The target, a bacterial Fido domain-containing protein: MIRLAKGQVLQMHAELIAAAGGSSGIRDEALLDAALAAPFMSFGGMDLYPSLEQKAARLGYGLIKNHAMIDGNKRIGAHAMLVFLALNGIRLQYTQEELYTIILDVASGKSSQENLLTWIEAHKKT

The starting design, a minibinder of 93 residues: DEELLSLYESIKKKFLKKFKARGDEDLIDFFLLFMTIVRLLLENEDGDEEKLEEAFDEFRDFVKDIDEEAVALVVELMEAIKKVKAGKKEEEQ

The site was largely helical. It combined the target's nonpolar Met12, Leu16, Leu82, Val83, Ala86 and Leu87 with polar residues such as Gln8, Glu15, His79 and Gln96, and loop residues including Gly89 and Arg91. The binder's second helix supplied most of the contacts, flanked by its first and third. All structures and binding effects described here were predicted by computation, not measured in a laboratory. Each round edited the parent, meaning the best design up to that point.

Round one put isoleucine in place of Lys51, a third-helix residue that lay against the target's Gly89 and hydrogen-bonded to the backbone of Leu87. The edit was predicted to strengthen binding and entered the parent. Ile51 kept the Gly89 contact without the hydrogen bond. Glycine leaves its backbone exposed, and a compact nonpolar group probably covered it at less cost than a flexible, charged one.

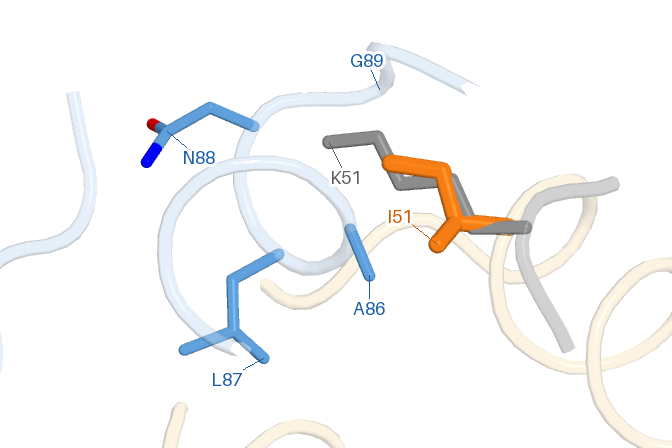
Isoleucine in place of Lys51 near the target's Leu87 and Gly89, with the old side chain gray, the new one orange and target residues blue. These views use one predicted model apiece and draw its polar contacts as dashes; the description keeps to bonds found in a majority of the models.

Round two combined arginine in place of Lys20, which touched the target's Ala19 from the first helix, with glutamine in place of Leu40, which met Gln8 and Leu87 from the second. This variant was expected to be a far weaker binder and was dropped. Arg20 hydrogen-bonded to the backbone of Ala18, while Gln40 kept leucine's neighbors, reached Leu4 and hydrogen-bonded to Gln8. Burying an amide may have cost more than these bonds repaid, though neither edit was tested alone.

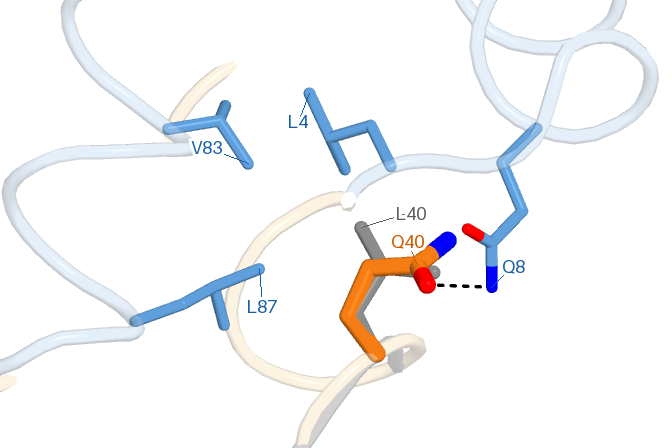
Glutamine in place of Leu40, with the target's Leu4, Gln8, Val83 and Leu87.

Round three tried leucine in place of Ile51, which rested on the target's Gly89. Predicted binding was essentially unchanged, so isoleucine stayed. Leucine made the same contact, suggesting that the position of the branch mattered little.

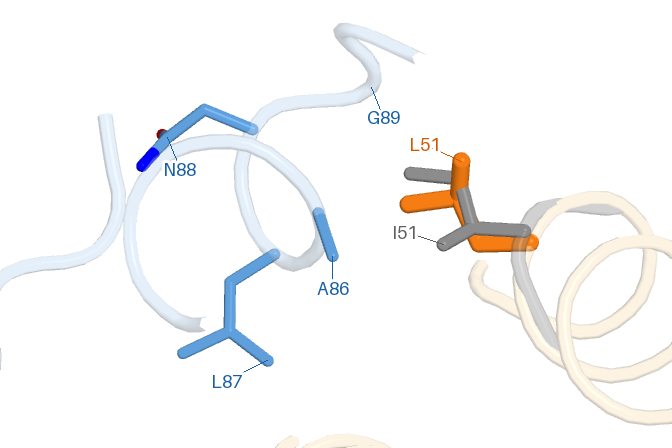
Leucine in place of Ile51, beside the target's Leu87 and Gly89.

In round four, phenylalanine took the place of Ile51 over the target's Gly89. The design was predicted to bind more weakly and was set aside. The ring lay against Ala86 and Arg91 instead. Among other shifts, the binder's Asp48 gained a salt bridge to Arg91, but its Glu58 lost one and its Glu54 stopped packing there. The bulkier group seemed to disturb the arrangement around that arginine.

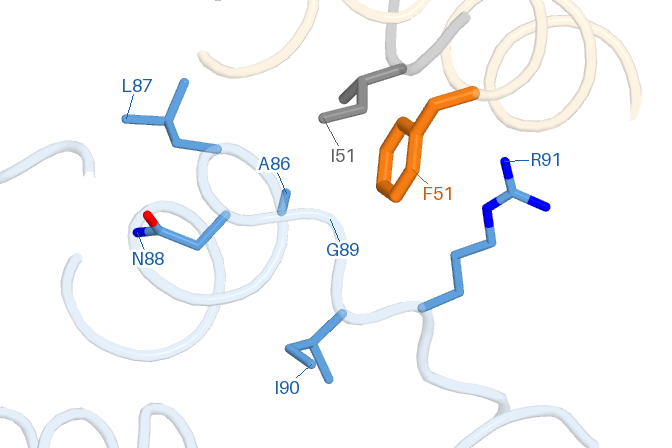
Phenylalanine in place of Ile51, with the target's Ala86, Gly89 and Arg91.

Round five placed glutamine at Leu41, a second-helix contact for the target's Leu87. The edit was expected to hurt and was not kept. Gln41 still touched Leu87, but an amide was presumably a poor partner for a hydrocarbon. The binder's Arg39 gained a hydrogen bond to Gln11, while its Ile37 left Val83, Ile51 moved from Gly89 to Leu87, and Glu58 lost its bridge to Arg91.

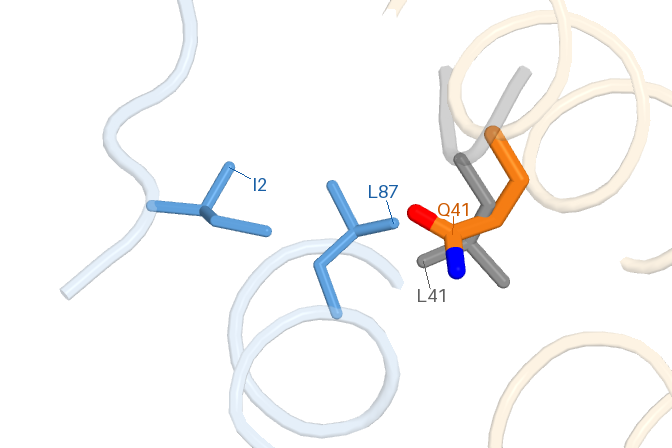
Glutamine in place of Leu41, near the target's Ile2 and Leu87.

Round six put glutamate in place of Ile51, the contact for the target's Gly89. This was predicted to weaken binding, and isoleucine remained. Glu51 kept that contact and added a salt bridge and a backbone hydrogen bond with Arg91, against which the binder's Glu54 no longer packed. The new acid may simply have competed with its neighbor while giving up nonpolar cover.

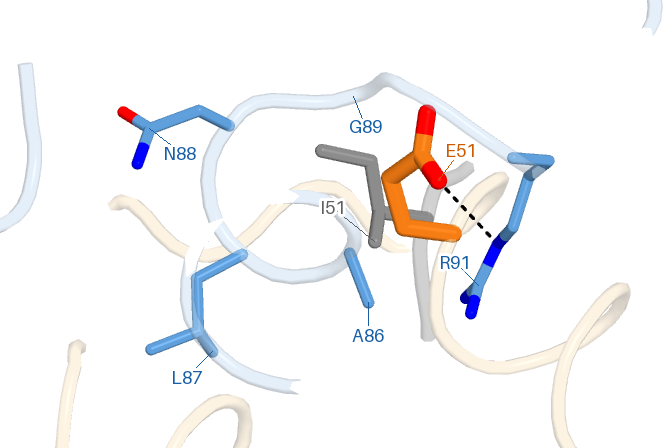
Glutamate in place of Ile51, with the target's Gly89 and Arg91.

Round seven introduced glutamine in place of Phe30, a second-helix residue that only grazed the target's Gln96 in the parent. The result was expected to be a stronger binder and became the new parent. Gln30 settled against Gln96. An amide plausibly suited this polar edge better than a poorly buried ring.

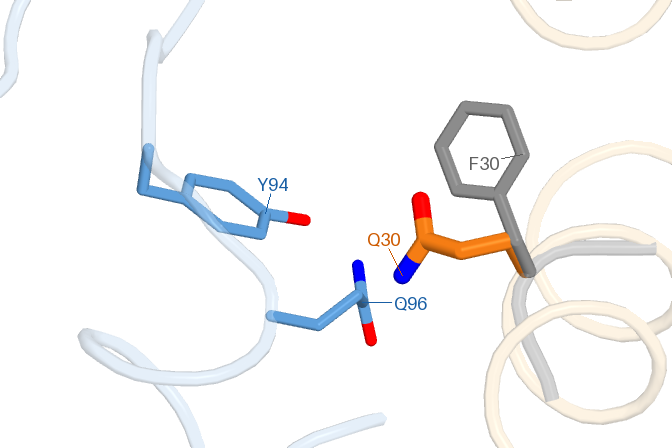
Glutamine in place of Phe30, near the target's Tyr94 and Gln96.

Round eight made two second-helix edits: valine in place of Arg39, which brushed the target's Gln11, and tyrosine in place of Leu41, which lay on Leu87. The pair was predicted to weaken binding and was discarded. Neither new residue held a lasting contact. Despite gains elsewhere, the binder's Ile37 lost Val83 and Ala86, and its Asn44 lost Ile2. Tyrosine may have fitted the nonpolar patch badly, but valine could have shared the blame.

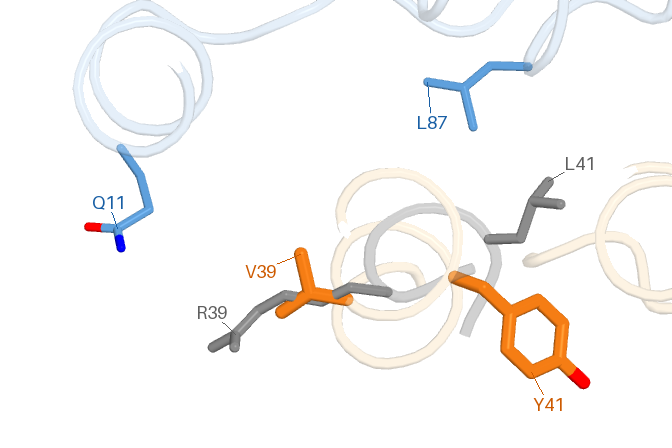
Tyrosine in place of Leu41 and valine in place of Arg39, with the target's Gln11 and Leu87.

Round nine paired alanine in place of Ile51, on the target's Gly89, with tryptophan in place of Glu54, which packed and formed a salt bridge with Arg91. The design was expected to bind about as well as the parent, which was retained. Ala51 only skimmed Ala86, while Trp54 spanned Gly89 and Arg91. The large ring perhaps replaced the cover that alanine surrendered.

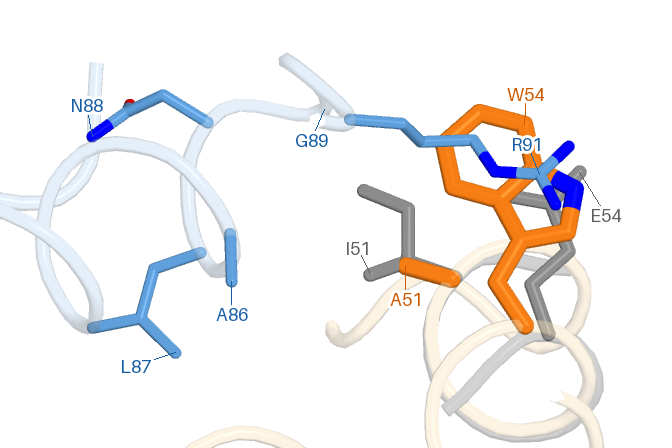
Tryptophan in place of Glu54 and alanine in place of Ile51, with the target's Ala86, Gly89 and Arg91.

Round ten brought threonine in place of Phe31, a second-helix residue with no regular target contact, and aspartate in place of Glu58, which formed salt bridges from the third helix to the target's Arg91 and Lys125. The design was predicted to bind more tightly, and both edits were carried forward. Asp58 kept the bridges, Thr31 stayed off the target, and the binder's Gln30 gained a hydrogen bond to Tyr94. A small repositioning may have helped, but neither edit could be credited alone.

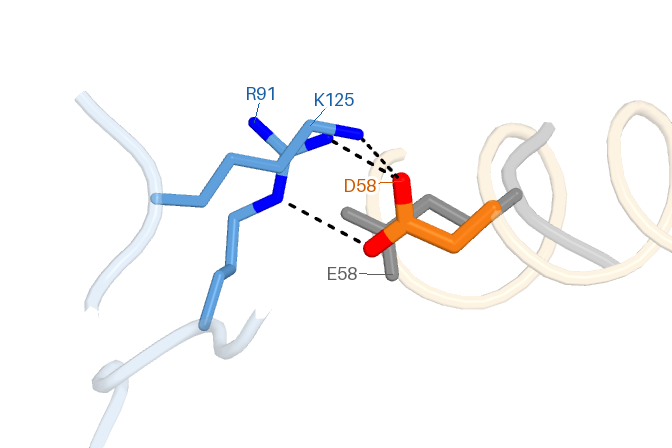
Aspartate in place of Glu58, with the target's Arg91 and Lys125.

Round eleven put glycine in place of Asp46, a loop residue clear of the target. The edit was expected to make little difference and was not adopted. Glycine likewise made no lasting contact.

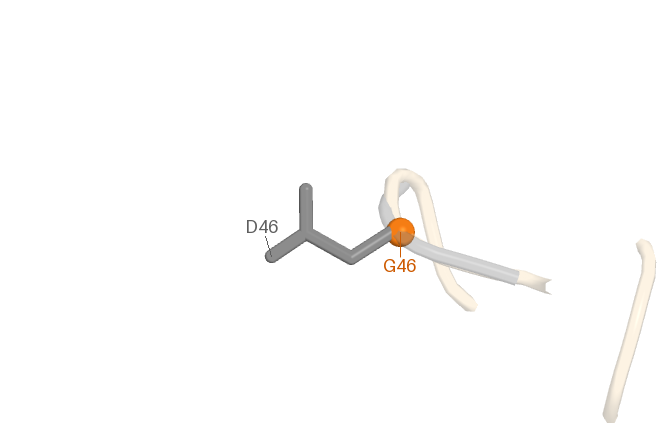
Glycine in place of Asp46, with no target residue near enough to draw.

Round twelve tried arginine in place of Leu32, which lay on the target's Glu15 and Leu16 from the second helix, together with glutamine in place of Leu40, against Gln8 and Leu87. The variant was predicted to bind far more weakly and was abandoned. Arg32 formed a salt bridge with Glu15 but lost Leu16, Gln40 again hydrogen-bonded to Gln8, and the binder's Lys20 left Ala19. Polar bonds apparently could not replace nonpolar packing. Glutamine at 40 was common to this loss and that of round two, making it a suspect, though it was never isolated.

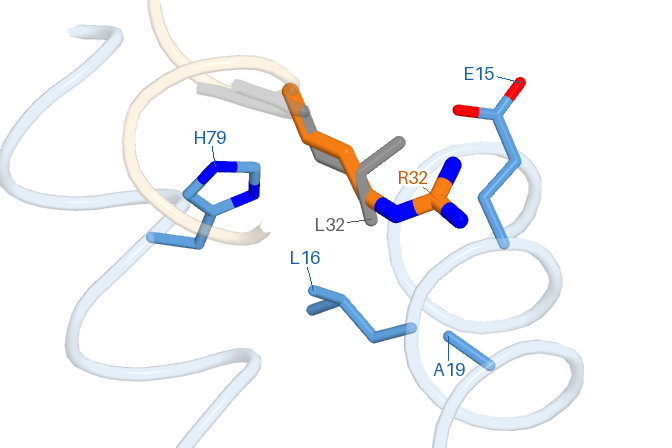
Arginine in place of Leu32, with the target's Glu15, Leu16, Ala19 and His79.

Round thirteen placed lysine at the binder's Glu79, a fourth-helix residue away from the interface. Predicted binding held level, and the parent stood. Lysine also stayed off the target, which probably made the charge reversal harmless.

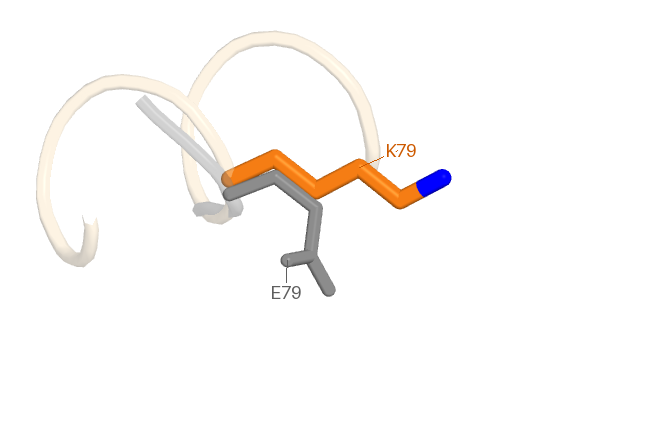
Lysine in place of the binder's Glu79, with no target residue close by.

Round fourteen used serine in place of Thr36, which met the target's Met12 and Val83 from the second helix. The edit was expected neither to help nor to hurt, and threonine stayed. Ser36 kept Met12, lost Val83 and hydrogen-bonded to His79, while the binder's Asp29 lost its backbone hydrogen bond with that histidine. These exchanges seemed to cancel.

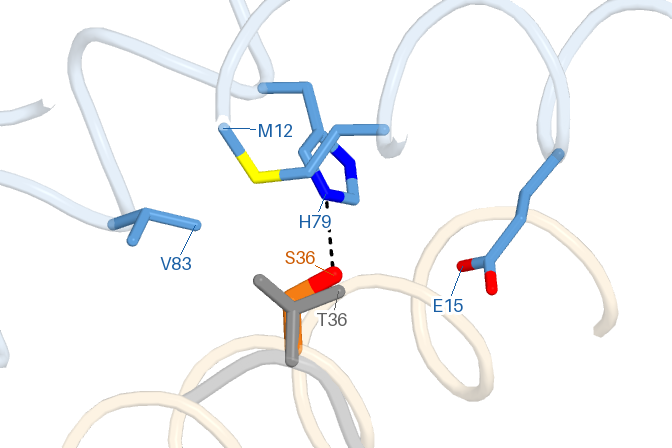
Serine in place of Thr36, with the target's Met12, His79 and Val83.

Round fifteen put proline in place of Glu49 and lysine in place of Glu50, early third-helix residues without settled target contacts. Binding was predicted to stay much the same, and neither edit was kept. The replacements also stayed off the target, and proline is often tolerated at the start of a helix.

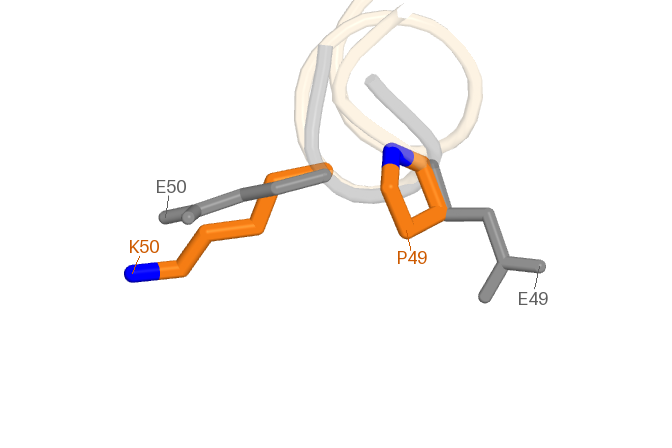
Proline in place of Glu49 and lysine in place of Glu50, with no target residue within drawing range.

Round sixteen tried glycine in place of Asp26, a second-helix residue touching the target's Gln96. The variant was expected to be a comparable binder, leaving the parent in place. Gly26 scarcely reached Gln96, but the binder's Gln30 now packed against Tyr94, perhaps compensating.

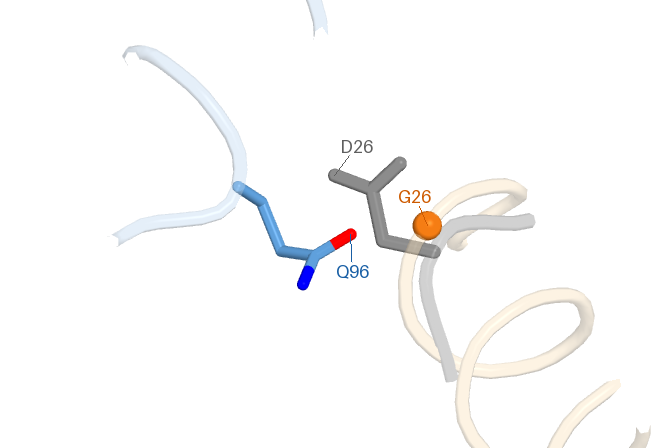
Glycine in place of Asp26, beside the target's Gln96.

The best design came from round ten and carried Gln30, Thr31, Ile51 and Asp58. It had a confidently modelled interface and was predicted to bind far more tightly than the starting design.

Its sequence: DEELLSLYESIKKKFLKKFKARGDEDLIDQTLLFMTIVRLLLENEDGDEEILEEAFDDFRDFVKDIDEEAVALVVELMEAIKKVKAGKKEEEQ

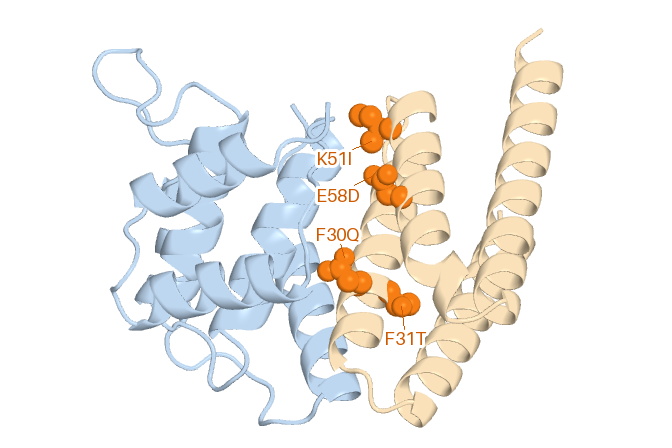
The final complex, with the target pale blue, the binder pale orange and side chains that differ from the start as orange spheres.

The predictions favored a nonpolar face on the binder's second helix: Leu32 against the target's Leu16, Leu33 and Ile37 around Val83, and Leu40 and Leu41 on Leu87. Leu33 and Ile37 were never varied, and position 36 accepted either threonine or serine. Over the target's Gly89, position 51 did best with isoleucine or leucine rather than a charge or an aromatic ring. At the edges, the models favored glutamine at 30, facing the target's Tyr94 and Gln96, and kept an acid at 58, facing Arg91 and Lys125. The main thing to avoid appeared to be trading the interface leucines for polar side chains, even when the trade offered a new hydrogen bond or salt bridge.